User: Which surface of the Bacillales coenzyme PQQ synthesis protein D (PqqD) does this nanobody cover?

Target sequence: MIRRKKNLLEMVPVLKDNLKIDHENQRLIVPRTNLIERFSVRFLKQPSERKIQLDDLGFFVIRHIDGKSTVLELANVVETKLGDKASPVLERLVTFLSILESYDWLKWKEK

Starting binder: QVQLQESGGGLVQPGGSLRLSCAASGFTLSNGVMSWVRQAPGEGREWVSFINWRGGKTYYADSVKGRFTIARDNVKNTLYLLMDSLKSDDTAVYYCAKADSVSSWGGYDYWGQGTQVTVSS

Here is the predicted structure of the unmutated complex.
Amino acid sequence: MIRRKKNLLEMVPVLKDNLKIDHENQRLIVPRTNLIERFSVRFLKQPSERKIQLDDLGFFVIRHIDGKSTVLELANVVETKLGDKASPVLERLVTFLSILESYDWLKWKEK
Amino acid sequence: QVQLQESGGGLVQPGGSLRLSCAASGFTLSNGVMSWVRQAPGEGREWVSFINWRGGKTYYADSVKGRFTIARDNVKNTLYLLMDSLKSDDTAVYYCAKADSVSSWGGYDYWGQGTQVTVSS
């Protein structure tokens, strides 16, 4: 049985469970948990968590990733709330989410 | 010095095929994404497709799904767009772009100069 691939716009982004959101400082808090990162914490004295500063637009998107909304639905929310500041919304949103995925901070599920 | 250079564009008849290439130089592709973005005359830029660094996930706009294939050769640091069943609506300048950073929302950090694709009978 050949399974149809879904377009990204129909997928639901989900932040990995080990991330924390620092609402006061608009930061994404990412623990250092893989072997290389644990080495850097233990032997190179790196902090146990990475603090990723987000701009206002990135933070707005991050706090709207609810594990239920599709990329297209998020794009509509961003366009409605942020308008021209976020334009072109779909391209910028897809790029941002894809970068999060590339760092293994985000995964996808089907609707 | 980071550079992206597209090639493989040209004139083709409807129903034809082209393979675009984007050679990357001046950096090692470790994380982030690469994309193909196109701009038709008098239109805004349209996202076409993207692929993550490892080539494990590919995504397509509905307008090209089933006709275009994005691919990547990590050894050659080269991104490809295989375009089949071309239509006049596919006429555009095609750009490759790379994004590495989450600190700047939704932007591409590097852009190529573009390659013209013209689909005309």

Expert: It covers the target helix running from about Arg92 to Tyr103, along with a neighbouring hydrophobic pocket lined by Leu57, Val61, Leu93 and Phe96. The binder's CDR3 reaches into the pocket, while CDR1 and CDR2 lie along the helix. Numbering is sequential along each chain and follows no antibody scheme. Every structure here, and every gain, loss or tie, is a computational estimate rather than a measurement.

User: What happens with Arg54 to Lys and Trp105 to Phe in the binder?

Expert: The modelled interaction gets stronger, and this variant becomes the incumbent, the design that further substitutions build on and are judged against. In CDR2, Arg54 has no steady partner, whereas Lys54 grazes target Ser102 and Asp104. In CDR3, Phe105 keeps the backbone hydrogen bonds to target Asp55 and Arg92 and most of the pocket contacts, giving up Val78 and Ala86 and adding Gly58. The smaller ring may sit more comfortably, but either substitution could be responsible.

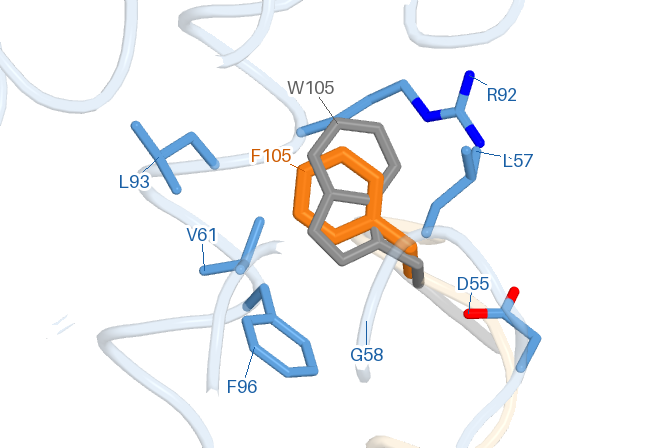
Binder Trp105 to Phe, with the old side chain gray, the new one orange, and target residues including Leu57, Val61 and Phe96 blue. Throughout, dashed lines are the polar contacts of just the one model drawn; the text follows the consensus of the predictions, so the two can differ.

User: What about Ala99 to Leu with Ser101 to Gly?

Expert: The predicted interaction is far weaker, so both are dropped. In the incumbent's CDR3, Ala99 rests against target Ile99 and Ser101 just brushes it; the variant has no reliable placement. Leucine may crowd the helix, or glycine may loosen the loop.

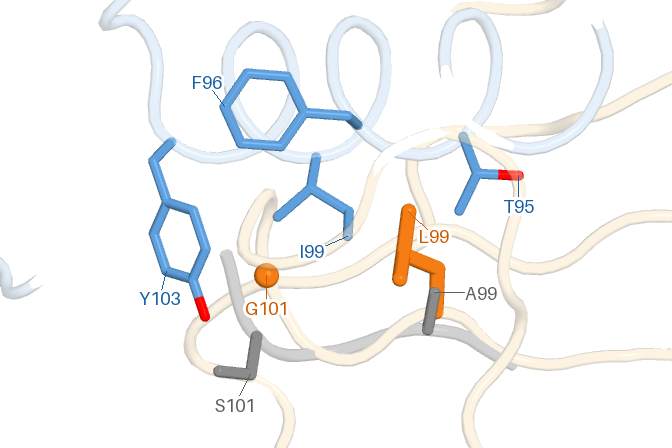
Binder Ala99 to Leu and Ser101 to Gly, overlaid on the earlier pose beside target Thr95, Phe96, Ile99 and Tyr103.

User: And Val33 to Asn with Phe50 to Met?

Expert: This pair greatly weakens the modelled interaction, and the incumbent stays. Val33 in CDR1 lies against target Ser98 and Ile99, and Phe50 in CDR2 against target Leu8 and Ser98. The variant's pose is uncertain, but a polar amide and a flexible chain plausibly cover this patch less well than valine and a rigid ring.

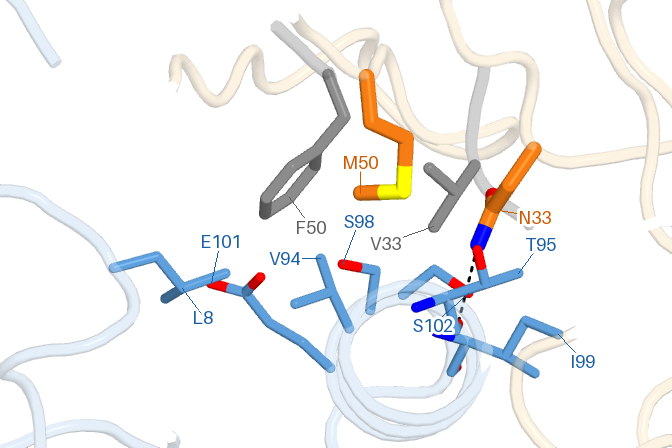
Binder Val33 to Asn and Phe50 to Met near target Leu8, Val94, Ser98 and Ile99.

User: How does Lys57 to Phe fare?

Expert: It strengthens the modelled interaction and is carried forward. Lys57 in CDR2 leans on target Glu101, whereas Phe57 meets target Leu8, Met11 and Trp108. An aromatic ring suits that nonpolar cluster, and covering it apparently outweighs a lost contact between binder Asn52 and target Ser102.

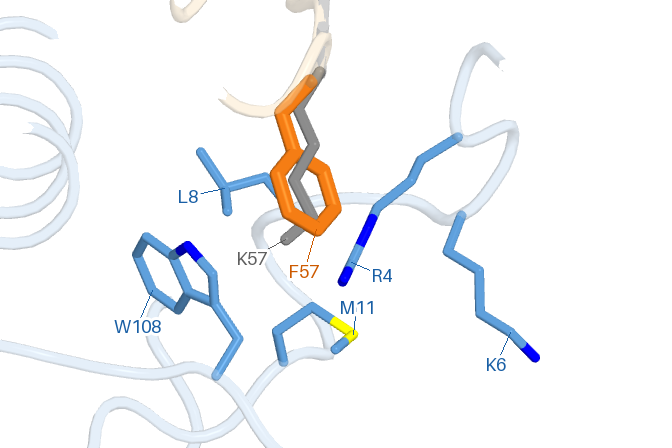
Binder Lys57 to Phe near target Leu8, Met11 and Trp108, with the old binder overlaid on the new pose.

User: What do Lys54 to Asn and Val102 to Leu do?

Expert: The predicted interaction is about the same, so neither is adopted. Asn54 gives up the contact with target Ser102 and the salt bridge to Asp104 that Lys54 now makes. In CDR3, Leu102 still touches target Phe96, Ile99 and Leu100, but trades Leu54 for Ile52 and Trp105. The backbone hydrogen bond from binder Ser103 to target Asp55 also goes. New hydrophobic contact may offset the polar losses.

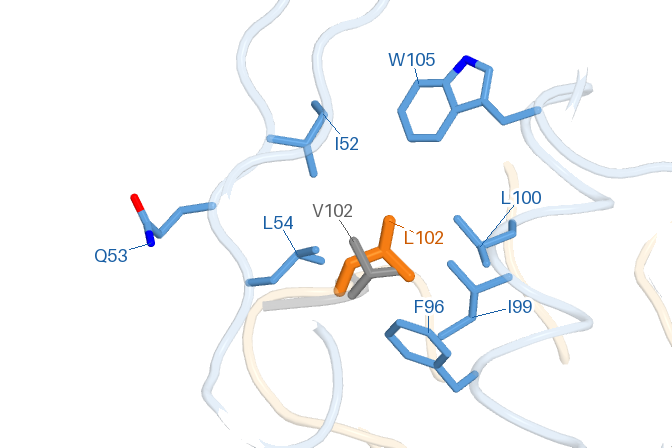
Binder Val102 to Leu among target Ile52, Leu54, Phe96, Ile99, Leu100 and Trp105.

User: How about Ser104 to Lys with Tyr108 to Thr?

Expert: Modelled strength hardly changes, and the incumbent is retained. In CDR3, serine and lysine at 104 both merely skim target Asp55. Tyr108 lies against target Thr95 and hydrogen bonds to it, while Thr108 has no stable contact. That link seems dispensable, unless the lysine compensates in a way the contacts do not show.

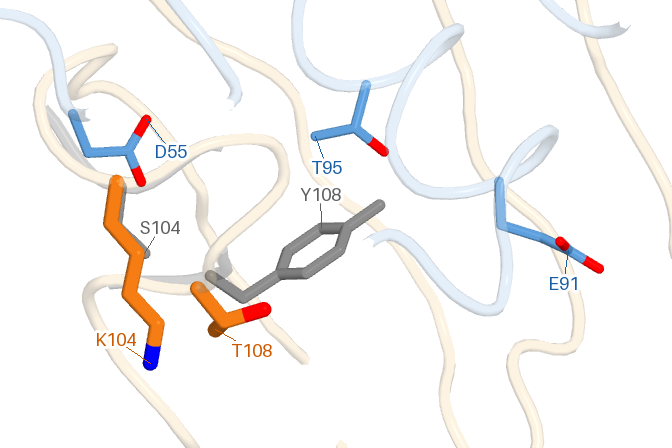
Binder Tyr108 to Thr and Ser104 to Lys with target Asp55, Glu91 and Thr95.

User: What follows from Gly55 to Ser?

Expert: The modelled interaction gets weaker, so glycine stays. Gly55 in CDR2 has no steady target contact, and serine only brushes target Glu101. Binder Asn52 gains a hydrogen bond to the backbone of target Ser98, but binder Phe57 loses target Met11 and Trp108. Glycine allows backbone angles that other residues resist, so it may help the loop position that ring.

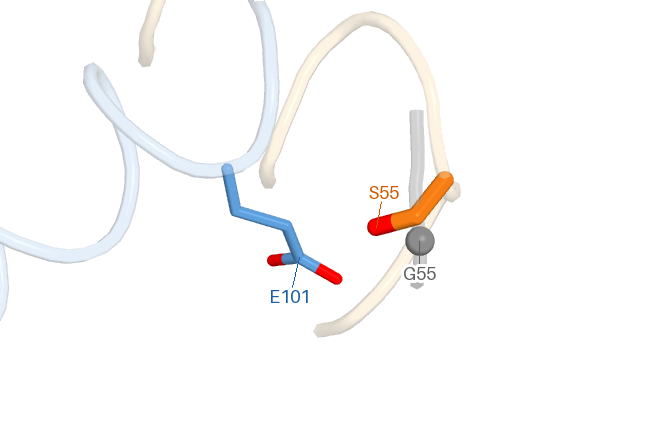
Binder Gly55 to Ser beside target Glu101.

User: And Lys54 to Arg together with Phe105 to Trp?

Expert: Restoring these starting residues weakens the predicted interaction, and the variant is set aside. Arg54 keeps the salt bridge to target Asp104 while shifting from Ser102 to Glu101. Binder Trp105 keeps its backbone hydrogen bonds but loses target Gly58. This agrees with the earlier preference for lysine and phenylalanine, again without separating their effects.

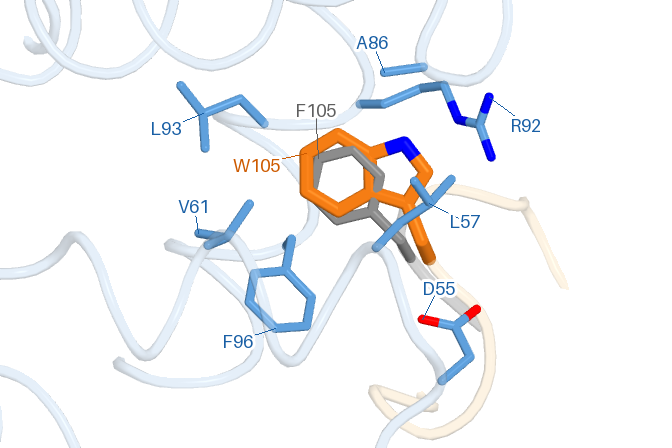
Binder Phe105 to Trp amid target Asp55, Leu57, Val61, Arg92, Leu93 and Phe96.

User: What does Val33 to Tyr do?

Expert: It makes the modelled interaction much weaker, so valine remains. Val33 touches target Ser98; tyrosine adds a hydrogen bond to that residue's backbone and reaches target Ile99 and Ser102. Meanwhile, binder Asn31 loses target Tyr103. The contacts alone do not explain so large a drop, though the bulky ring may displace CDR1.

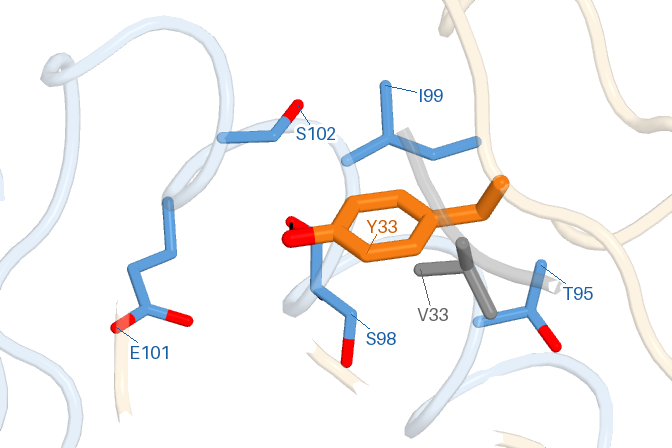
Binder Val33 to Tyr facing target Ser98, Ile99 and Ser102.

User: What about Gly32 to Phe and Phe105 to Asp?

Expert: Predicted strength falls sharply, and both are discarded. In the incumbent, the backbone of Gly32 in CDR1 hydrogen bonds to target Ser102, and binder Phe105 fills the pocket. The variant cannot be placed with confidence. Burying a carboxylate among hydrophobic residues is probably costly, and a ring at 32 may also clash.

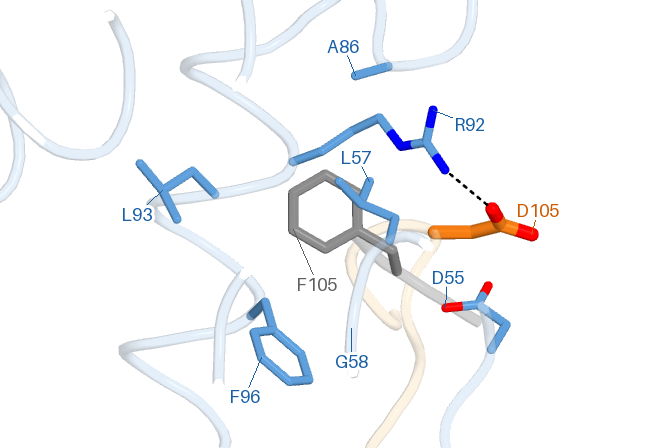
Binder Phe105 to Asp with target Leu57, Arg92, Leu93 and Phe96.

User: How does Phe105 to Trp do alongside Tyr108 to Phe?

Expert: The modelled interaction is far weaker, leaving the incumbent in place. Binder Trp105 reaches target Val78 and Ala86 but loses its backbone hydrogen bond to Asp55. Phe108, lacking the hydroxyl, loses the hydrogen bond to target Thr95 and scarcely touches it. Since the Thr108 variant loses that link at no net cost, a poorer fit at 105 may contribute, though neither substitution is isolated.

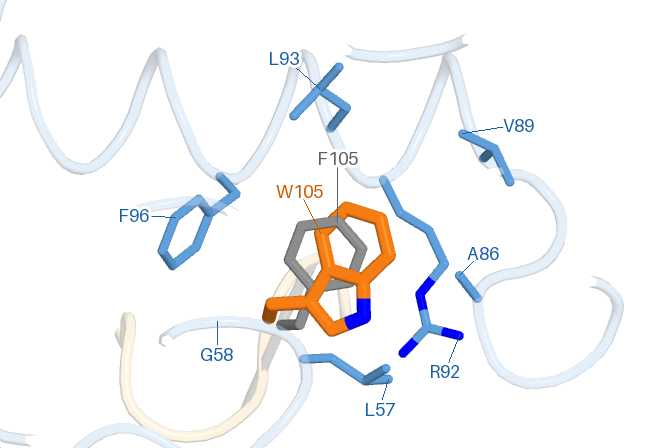
Binder Phe105 to Trp surrounded by target Leu57, Gly58, Ala86, Arg92 and Phe96.

User: And Phe57 to Trp with Gly106 to Ser?

Expert: Together they weaken the predicted interaction a great deal, and neither is kept. Trp57 holds on to target Leu8 and Met11 but exchanges Trp108 for Lys6. Gly106 in CDR3 only skims target Arg92, Thr95 and Phe96, whereas serine presses on Arg92 and hydrogen bonds to it. Nearby, binder Val102 trades target Leu54 for Trp105, binder Phe105 loses target Gly58, and binder Tyr108 loses its hydrogen bond. A side chain at 106 may push CDR3 out of position, or the larger ring at 57 may fit poorly.

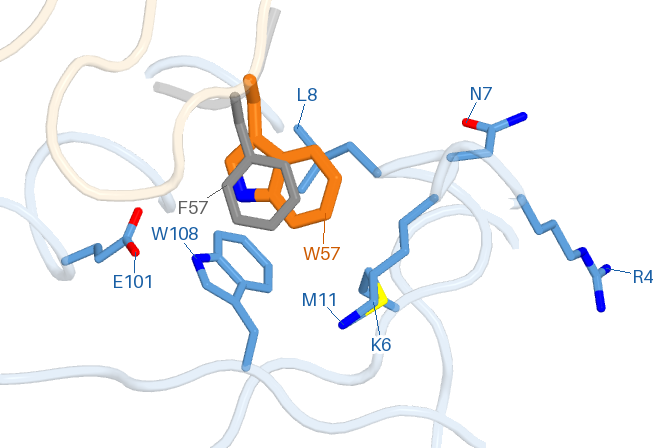
Binder Phe57 to Trp near target Lys6, Leu8, Met11 and Trp108.

User: What comes of Asn31 to Asp and Asn52 to His?

Expert: A much weaker modelled interaction results, so both asparagines stay. In CDR1, Asp31 loses the contact with target Tyr103. In CDR2, His52 preserves the contact with target Ser98 and the hydrogen bond to Glu101, and now also leans on Glu101, while binder Phe57 loses target Met11. Added negative charge near an acidic stretch, or crowding in CDR2, might be responsible.

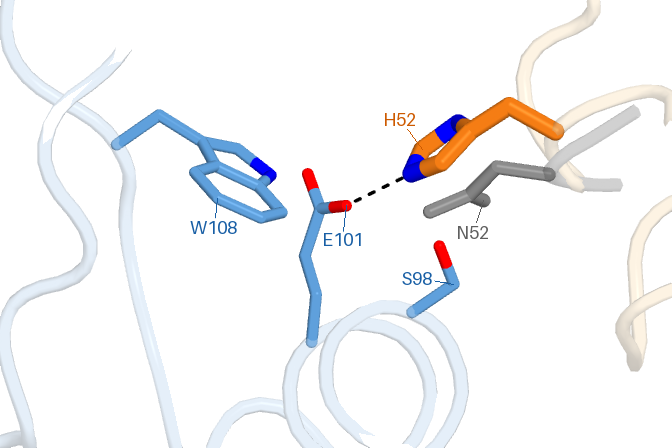
Binder Asn52 to His beside target Ser98, Glu101 and Trp108.

User: What about Ser103 to Arg with Gly107 to Thr?

Expert: The modelled interaction gets stronger, and both CDR3 substitutions join the incumbent. Arg103 keeps the backbone-to-backbone hydrogen bond with target Asp55 and adds contact with Gln53, probably through its longer reach. Neither glycine nor threonine at 107 steadily touches the target, so any contribution there is likely indirect, perhaps a stiffer loop.

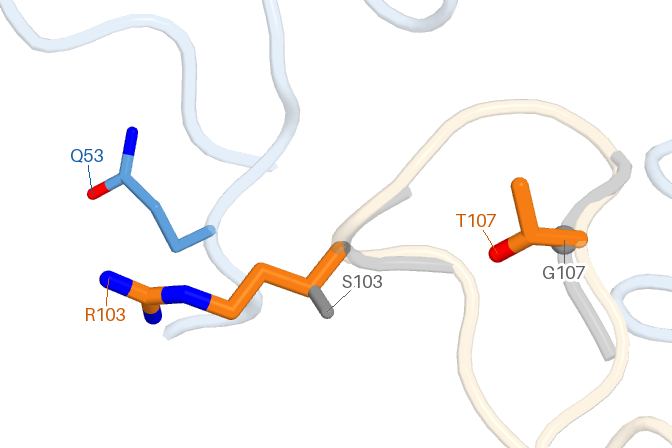
Binder Ser103 to Arg and Gly107 to Thr with target Gln53.

User: How do Lys54 to Arg and Phe57 to Lys fare?

Expert: Predicted binding weakens, and the incumbent holds. Lys54 lies along target Glu101 and Ser102 and forms the salt bridge to Asp104; Arg54 replaces all this with a hydrogen bond to the Ser102 backbone. Lys57 retains target Trp108 but loses Leu8 and Met11, and binder Ala99 leaves target Ile99. Uncovering the nonpolar cluster is a likely cost, given the gain from Phe57 alone.

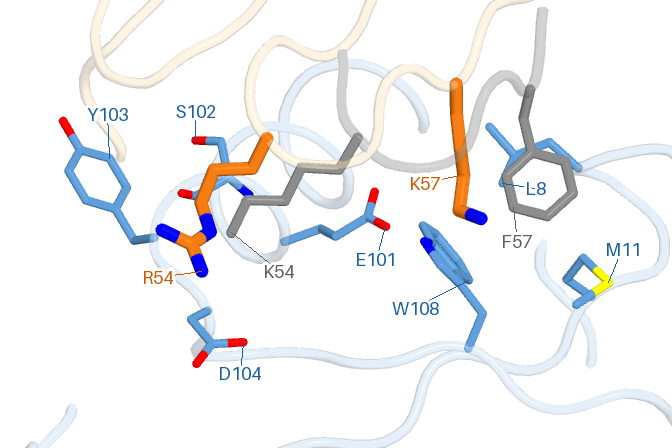
Binder Phe57 to Lys and Lys54 to Arg near target Leu8, Met11, Ser102, Asp104 and Trp108.

User: And Asp100 to Glu?

Expert: The modelled interaction is essentially unchanged, so the incumbent stands. This CDR3 residue hydrogen bonds to target Tyr103 through its backbone either way, which may be why side-chain length matters little. Binder Phe50 loses target Leu8 without evident cost.

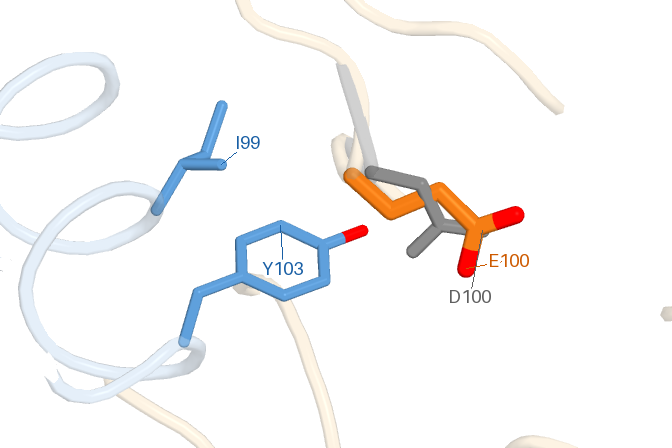
Binder Asp100 to Glu beside target Ile99 and Tyr103.

User: What does Phe105 to Leu do?

Expert: It greatly weakens the predicted interaction, and phenylalanine stays. Leucine still occupies the pocket and adds target Ala86, but loses Leu57, Gly58 and the backbone hydrogen bond to Asp55. Binder Phe57, Ala99 and Val102 also lose contacts, although Val102 gains target Trp105 and binder Ser104 bonds to target Asp55. This lone substitution suggests that hydrophobicity is not enough, and that the pocket favors a flat ring.

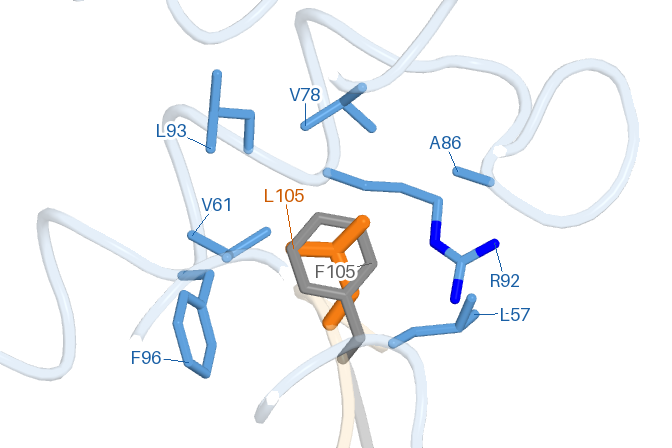
Binder Phe105 to Leu among target Leu57, Val61, Ala86, Leu93 and Phe96.

User: What happens with Trp53 to Gly and Asp100 to Glu?

Expert: The modelled interaction strengthens, making this variant the incumbent. Position 53 in CDR2 has no steady target contact before or after, and Glu100 keeps the backbone bond to target Tyr103. Binder Asn31, Gly32 and Phe50 actually lose their links to target Tyr103, Ser102 and Leu8, respectively, so the contacts do not explain the gain. Because Glu100 alone is neutral, Gly53 or the combination is the likely source.

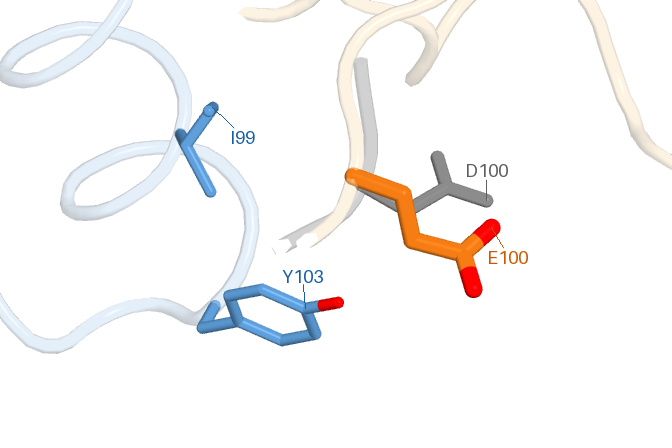
Binder Asp100 to Glu with target Ile99 and Tyr103.

User: And Tyr59 to Phe with Ala99 to Ile?

Expert: This variant's predicted interaction is far weaker, and it is not adopted. Phe59 in CDR2 keeps target Leu90 and adds Leu9, while binder Ile99 keeps target Ile99 and adds Thr95. Binder Asn52 gains a hold on target Ser98, but binder Val102 trades target Leu54 and Phe96 for Tyr103, and binder Tyr108 loses its hydrogen bond. Bulk at 99 may lever CDR3 aside, which would also fit the leucine variant, though both carry a second substitution.

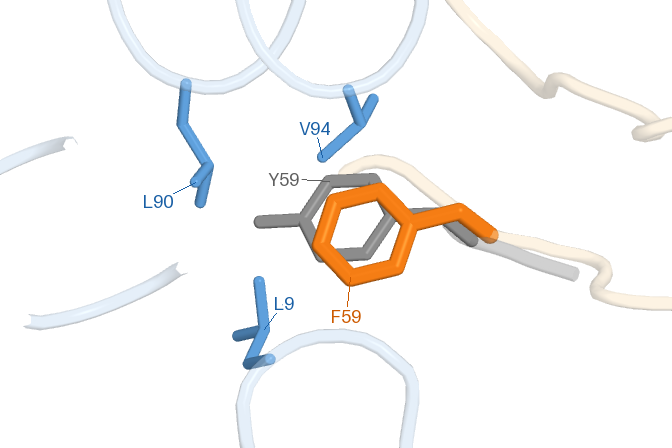
Binder Tyr59 to Phe near target Leu9, Leu90 and Val94.

User: Which design comes out best overall?

Expert: It is the incumbent carrying Trp53 to Gly, Arg54 to Lys, Lys57 to Phe, Asp100 to Glu, Ser103 to Arg, Trp105 to Phe and Gly107 to Thr. Its modelled interaction is far stronger than the starting binder's, and its interface is confidently predicted.

Final binder: QVQLQESGGGLVQPGGSLRLSCAASGFTLSNGVMSWVRQAPGEGREWVSFINGKGGFTYYADSVKGRFTIARDNVKNTLYLLMDSLKSDDTAVYYCAKAESVRSFGTYDYWGQGTQVTVSS

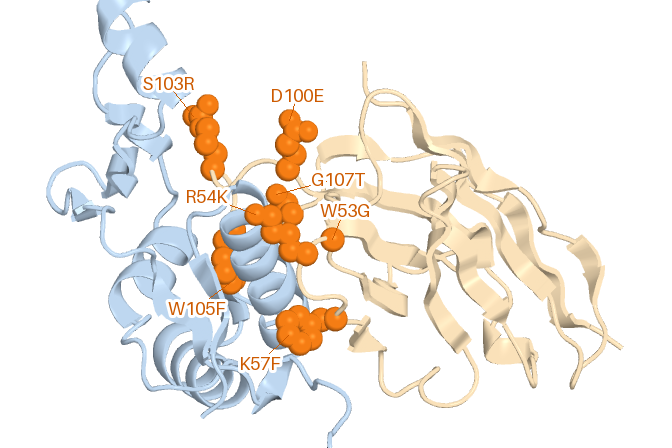
The whole final complex, with the target pale blue, the binder pale orange, and side chains that differ from the start as orange spheres.

User: What does this target want from a binder?

Expert: The predictions favor two phenylalanine anchors. Binder Phe105 fills the pocket of target Leu57, Gly58, Val61, Leu93 and Phe96, with backbone hydrogen bonds to Asp55 and Arg92. Binder Phe57 covers target Leu8, Met11 and Trp108.

Between the anchors, they favor compact nonpolar side chains, binder Val33 and Ala99, against target Ser98 and Ile99, with binder Phe50 alongside and an aliphatic residue at binder 102. At the polar rim, binder Asn52 meets target Glu101, Lys54 pairs with target Asp104, and Arg103 lies on target Gln53, although their separate contributions are unresolved. Glycine is favored at binder 55 and probably 53, perhaps for loop shape.

The predictions argue most directly against leucine at binder 105, tyrosine at 33 and serine at 55. Paired substitutions also caution against charge or tryptophan at 105, tryptophan at 57, and added bulk at 32, 99 or 106, even where a larger side chain brings new contacts.